# Stepwise mutation of a nanobody against UPF0235 protein GW769_09940

The target was UPF0235 protein GW769_09940 from Alphaproteobacteria.

Target sequence: MKLTEHNNKVRLLVKLTPSASQNKLVSLEEDLLGEVILKAMVTVVPEKGQANKALIKLFSKSLNLPKSAFEIVRGELSRTKLFEIDCTAKELLQKFQSLKLP

Starting nanobody, numbered sequentially along the chain: EVQLVESGGGLVQPGGSLRLSCAASGFTSGVPIYAWFRQAPGKEREFVAESFLNFNTDYGASVVGRFTMSRDDSKNTVYLQMNSLRAEDTAVYYCAAFGLSPRADVPDYWGQGTLVTVSS

Modelled complex:
Amino acid sequence: MKLTEHNNKVRLLVKLTPSASQNKLVSLEEDLLGEVILKAMVTVVPEKGQANKALIKLFSKSLNLPKSAFEIVRGELSRTKLFEIDCTAKELLQKFQSLKLP
Amino acid sequence: EVQLVESGGGLVQPGGSLRLSCAASGFTSGVPIYAWFRQAPGKEREFVAESFLNFNTDYGASVVGRFTMSRDDSKNTVYLQMNSLRAEDTAVYYCAAFGLSPRADVPDYWGQGTLVTVSS
Repeated sequence: MKLTEHNNKVRLLVKLTPSASQNKLVSLEEDLLGEVILKAMVTVVPEKGQANKALIKLFSKSLNLPKSAFEIVRGELSRTKLFEIDCTAKELLQKFQSLKLP
Repeated sequence: EVQLVESGGGLVQPGGSLRLSCAASGFTSGVPIYAWFRQAPGKEREFVAESFLNFNTDYGASVVGRFTMSRDDSKNTVYLQMNSLRAEDTAVYYCAAFGLSPRADVPDYWGQGTLVTVSS
């Protein structure tokens, strides 16, 4: 599994399920084209940016990085978003491995 | 030049059906994400549906079970089948295409919209 770096940050596709039963990082998967996708869920509704803020909070807590390390660079209104994460690919993979995501 | 052109909007009675189309042109490669959004007067733009190539189609809670999105990549066209229409479905419907590749920095594209009016 290979994470894409752009300008010394990681770019990662995230598929968000809002209005879920819990806040959770669900899985780290590859699509049929080899793109790595992180699936996540948040309990808040997808209105006025609430789901995006909850998602960044979840990332910050789960990956032990400040909220400022996370930016949605594309697809802010979309269920599938492109994040930029201020972390090396090696460090981020180690963090995901520690969480034992499926 | 990249263009998204919606069609199929119009006036329909409650309980009726409409099929929206979005013709995409000017893309040099496949589009990973097509989506439908809508905007009612005085309201924020609302997510309706999203199709990502290798995943199930996602729907907004207000339309799930009534709307079906599909795509025909051979024609570069996406569709939104709207059934059991209600007055609250009245809105301008927008087609969108998102270039969410981690390896490419491409802009998001939006159509101009097509008006759907649900009224008796």

All structures and outcomes came from comparing computed models, and none was measured.

## 1. Ser101→Asp

With Ser101→Asp in CDR3, the nanobody was predicted to bind far worse than its parent, the starting design. Serine had only grazed the target's Leu82, and the mutant could not be placed reliably. A charge beside that nonpolar side chain may have been costly to bury.

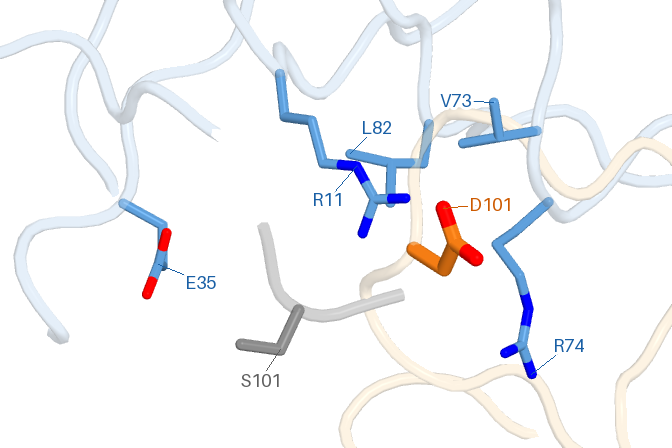
Ser101→Asp overlaid on the parent's pose, with the old side chain gray, the new one orange, and target residues including Arg11, Glu35 and Leu82 blue. Only one of the repeated predictions is pictured each time, with dashes for its possible hydrogen bonds; the text follows the consensus of the predictions, so the two can differ.

## 2. Leu53→Arg

The CDR2 mutation Leu53→Arg worsened predicted binding and was dropped. Leucine had brushed the target's Leu33, whereas arginine gave no dependable complex. A long, charged side chain probably suited this hydrophobic neighbor less well.

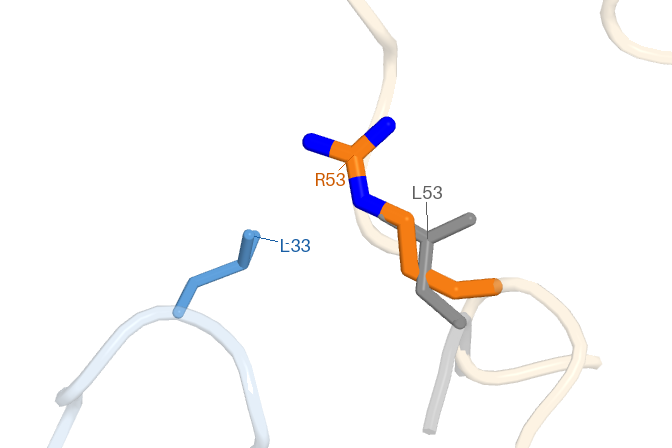
Leu53→Arg overlaid on the parent's pose near target Leu33.

## 3. Phe98→Ser

Phe98→Ser, in CDR3, gave a design expected to bind far worse, so the parent stood. The ring had rested against the target's Ser78, and with serine the binding orientation became uncertain. This suggested a need for nonpolar bulk here.

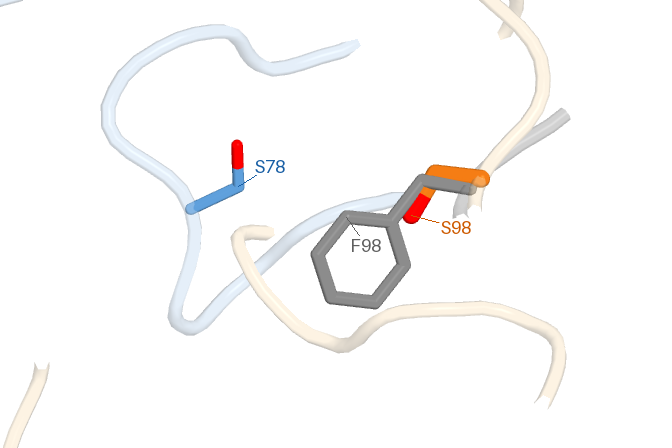
Phe98→Ser superimposed on the parent's pose beside target Ser78.

## 4. Arg103→Ala

Predicted binding was much worse after Arg103→Ala in CDR3, and arginine was retained. It had formed a salt bridge with the target's Glu35, which alanine cannot do. Losing that charge pair may explain why no convincing complex emerged.

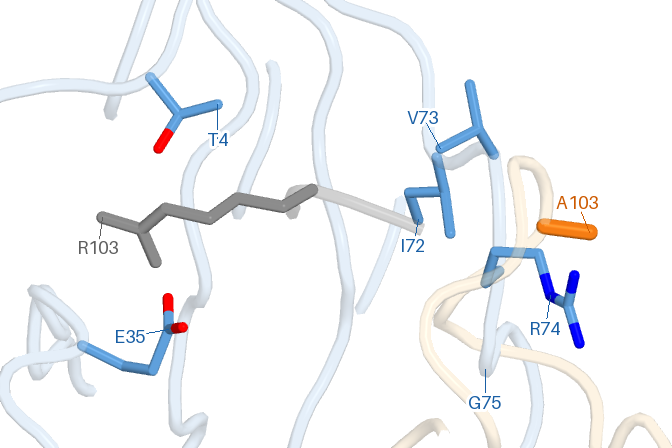
Arg103→Ala overlaid on the parent's pose, with target residues including Thr4, Glu35 and Arg74.

## 5. Phe52→Tyr

The CDR2 mutant Phe52→Tyr was predicted to bind far worse and was discarded. Phenylalanine had lain against the target's Ile37, but the tyrosine variant had no trustworthy placement. The added hydroxyl perhaps lacked room or a polar partner on this hydrophobic surface.

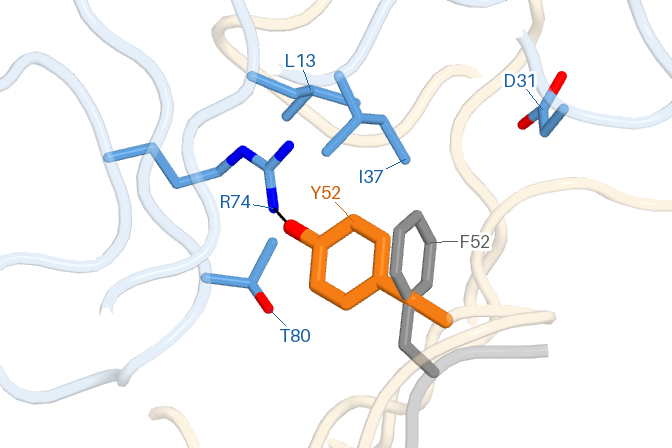
Phe52→Tyr among target residues including Leu13, Ile37 and Thr80.

## 6. Asp58→Tyr

Asp58→Tyr in CDR2 made modelled binding far worse, leaving the parent unchanged. Aspartate had made a salt bridge to the target's Lys15, and the mutant's position on the target was uncertain. Either the lost charge or the added bulk could have been responsible.

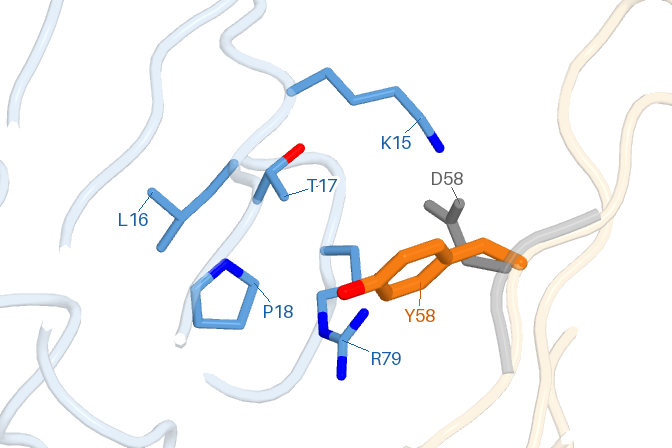
Asp58→Tyr superimposed on the parent's pose, with target residues including Lys15, Pro18 and Arg79.

## 7. Ile33→Leu

With Ile33→Leu in CDR1, the nanobody was predicted to bind better and became the new parent. Both isomers packed against the target's Thr80, while elsewhere the binder's Asp105 gained a salt bridge to target Arg11. Moving the side-chain branch may have let CDR3 settle differently without sacrificing hydrophobic contact.

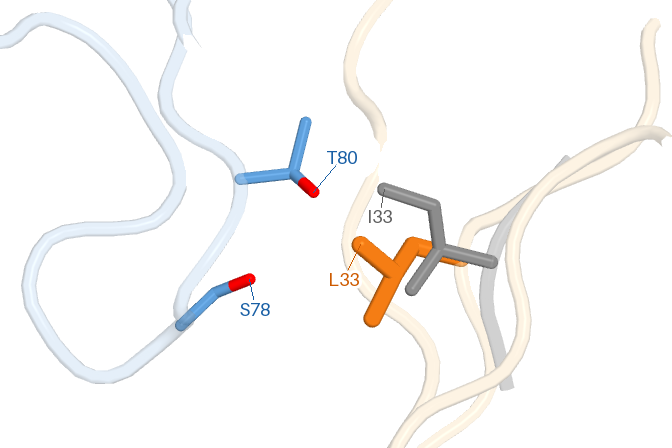
Ile33→Leu beside target Ser78 and Thr80.

## 8. Asn56→Ala

Asn56→Ala in CDR2 left predicted binding essentially unchanged and was not carried forward. Both residues hydrogen-bonded to the target's Lys15 through their backbone, which probably explained why the side-chain amide was dispensable.

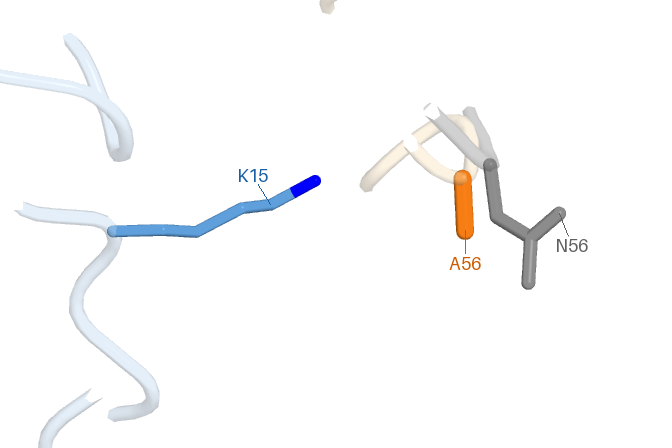
Asn56→Ala next to target Lys15.

## 9. Asp58→Tyr

Repeated on the parent carrying Leu33, Asp58→Tyr was again predicted to bind far worse and was rejected. The carboxylate that paired with target Lys15 was gone, and no reliable complex remained. The CDR1 mutation had apparently not relieved the need for aspartate here.

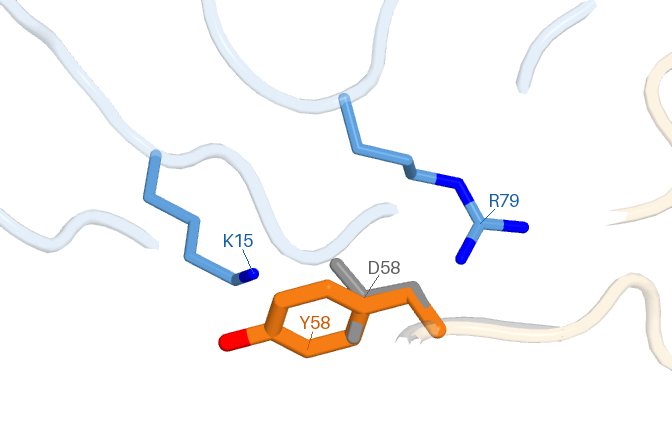
Asp58→Tyr overlaid on the parent's pose near target Lys15 and Arg79.

## 10. Pro107→Asn

Pro107→Asn in CDR3 produced a design expected to bind better, and it joined Leu33 in the parent. Each residue made only glancing contact with the target's Arg74, so the contacts did not explain the gain. Release from proline's backbone constraint was one possibility.

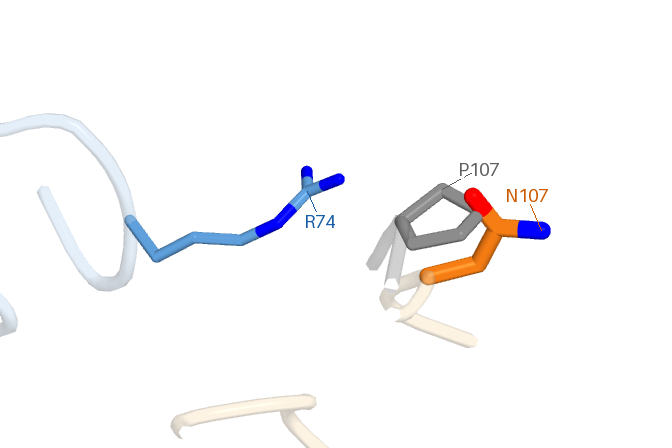
Pro107→Asn beside target Arg74.

## 11. Phe52→Ile

Modelled binding became far worse with Phe52→Ile, so the CDR2 phenylalanine stayed. In this parent its ring covered the target's Ile37 and Thr80, whereas isoleucine merely skimmed target Lys15 and Thr80. The binder's neighboring Leu53, Asn54 and Phe55 lost their respective contacts with target Asp31, Leu32 and Lys15.

New contacts, including a salt bridge from binder Asp58 to target Arg79, did not compensate. The shorter, β-branched side chain seemed unable to seat the loop.

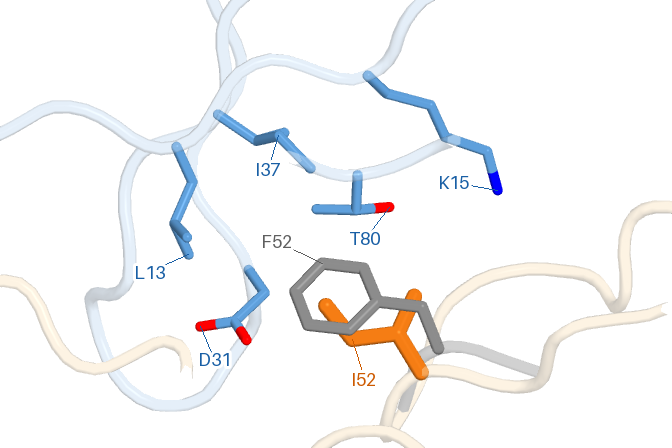
Phe52→Ile with target residues including Lys15, Ile37 and Thr80.

## 12. Phe52→Asp

The Phe52→Asp mutant was predicted to bind worse and was set aside. Aspartate exchanged the ring's packing on target Ile37 and Thr80 for a salt bridge to Lys15. The binder's Asn54 gained a hydrogen bond to the backbone of target Leu32, but its Phe55 came away from target Lys15, Ile37 and Lys39. The new polar contacts apparently could not repay the lost packing.

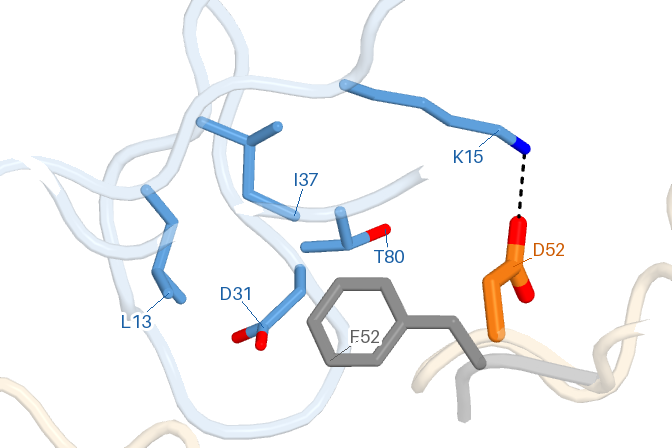
Phe52→Asp amid target residues including Lys15, Asp31 and Ile37.

## 13. Phe52→Met

After Phe52→Met, computed binding was worse, and the parent was kept. Methionine still reached the target's Ile37 but no longer packed against Thr80. Binder Leu53 and Phe55 also lost their respective contacts with target Asp31 and Lys15. Together, the substitutions at position 52 suggested that both the flat shape and the nonpolar edge of phenylalanine mattered.

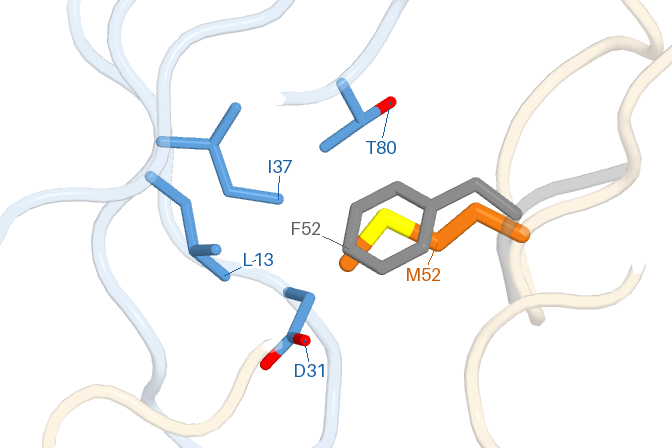
Phe52→Met near target Leu13, Asp31, Ile37 and Thr80.

## 14. Glu50→Gln

Glu50→Gln in CDR2 was predicted to bind far worse and was not adopted. Glutamine preserved hydrogen bonds to the target's Ser78 and Thr80 and to the Arg79 backbone, but lost the one to the Thr80 backbone. Packing shifted elsewhere: binder Phe52 and Leu100 gained target Leu13, for example, while binder Phe55 left target Lys15 and Lys39.

An amide replaces one hydrogen-bond acceptor with a donor and removes the negative charge. Both changes plausibly mattered beside the target's backbone and its basic Lys15 and Arg79.

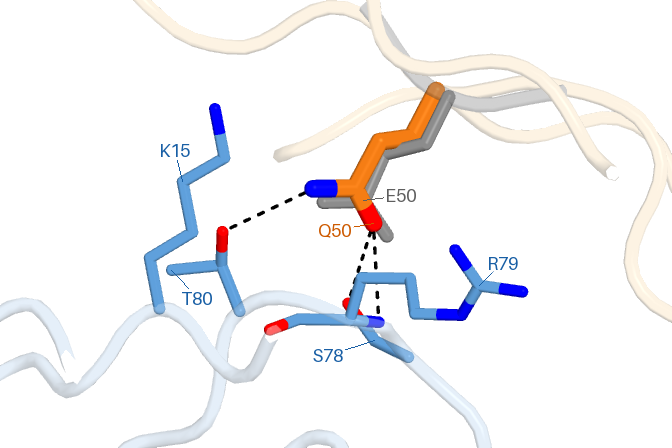
Glu50→Gln with target Lys15, Ser78, Arg79 and Thr80.

## 15. Ala104→Lys

With Ala104→Lys in CDR3, the design was expected to bind about as well as the parent, which stayed in place. Neither residue touched the target consistently, so the extra length and charge were probably accommodated in solvent.

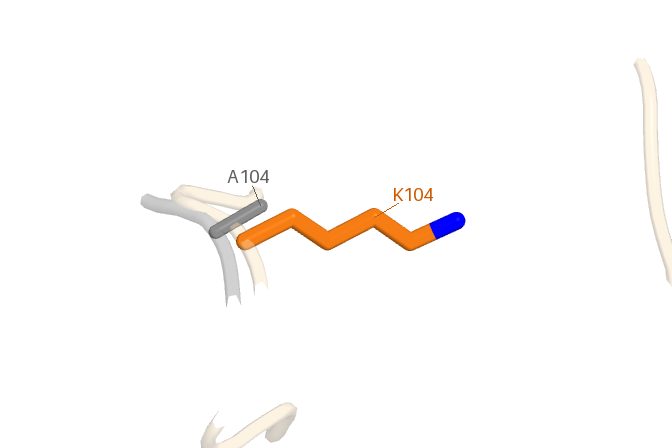
Ala104→Lys, with no target residue near enough to be drawn.

## 16. Phe98→Ile

The CDR3 mutant Phe98→Ile was predicted to bind better and became the parent. Isoleucine gave up the ring's contact with target Ser78 and only lightly touched Gly75. Elsewhere, binder Glu50 gained a salt bridge to target Lys15, and binder Leu100 gained packing against target Leu13 and Lys81. In exchange, the binder lost contacts from Leu33 to target Thr80, Glu50 to target Ser78, and Phe55 to target Lys15.

The benefit therefore seemed indirect. Unlike serine in step 3, isoleucine may have supplied enough hydrophobic bulk to support the loop while letting the interface resettle.

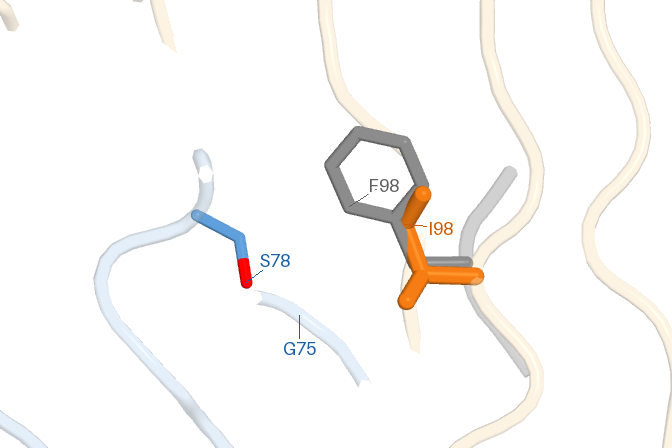
Phe98→Ile beside target Gly75 and Ser78.

## 17. Asp105→Glu

Asp105→Glu in CDR3 led to worse predicted binding, and aspartate was retained. Glutamate kept the salt bridge to the target's Arg11 and added a hydrogen bond to its His6, so the contacts did not account for the decline. The longer side chain may have been more costly to immobilize.

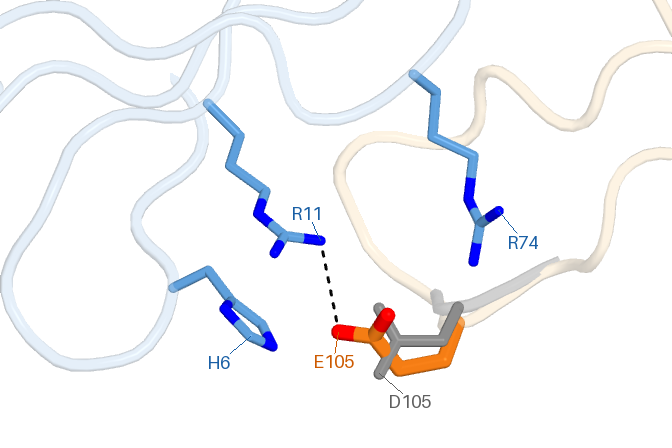
Asp105→Glu with target His6, Arg11 and Arg74.

## What the target wants from a binder

The best design combined Ile33→Leu, Phe98→Ile and Pro107→Asn. It was predicted to bind far better than the starting nanobody, with a confidently modelled interface.

Final nanobody: EVQLVESGGGLVQPGGSLRLSCAASGFTSGVPLYAWFRQAPGKEREFVAESFLNFNTDYGASVVGRFTMSRDDSKNTVYLQMNSLRAEDTAVYYCAAIGLSPRADVNDYWGQGTLVTVSS

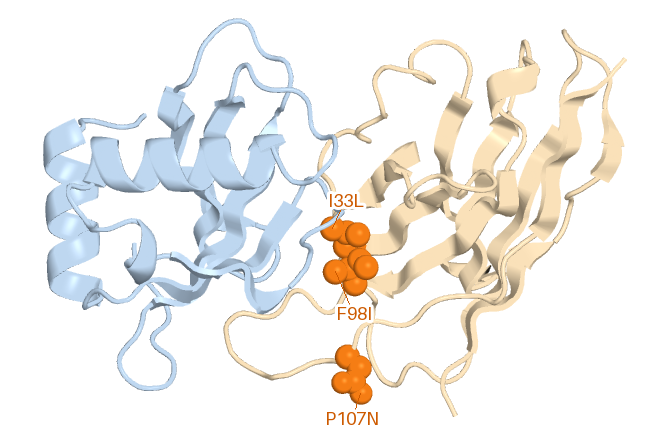
The final complex, with the target pale blue, the binder pale orange and the side chains that differ from the start as orange spheres.

In the binder's CDR2, the predictions favored acidic Glu50 and Asp58 facing the target's Lys15 and Arg79, and a plain phenyl ring at position 52 against target Ile37 and Thr80. In CDR3 they favored Arg103 opposite target Glu35 and the short Asp105 opposite target Arg11. Binder Leu100 and Pro102 packed around target Leu13 and Leu82, and framework Phe37 and Phe47 met target Leu77 and Arg79, although no step tested these binder positions.

The predicted gains came from positions with modest direct contact: leucine at 33, hydrophobic isoleucine at 98 and asparagine at 107. The models disfavored removing the charges at 50, 58 or 103, replacing Phe52 even with tyrosine, shrinking position 98 to serine, lengthening Asp105, and placing Arg53 or Asp101 beside the target's leucines.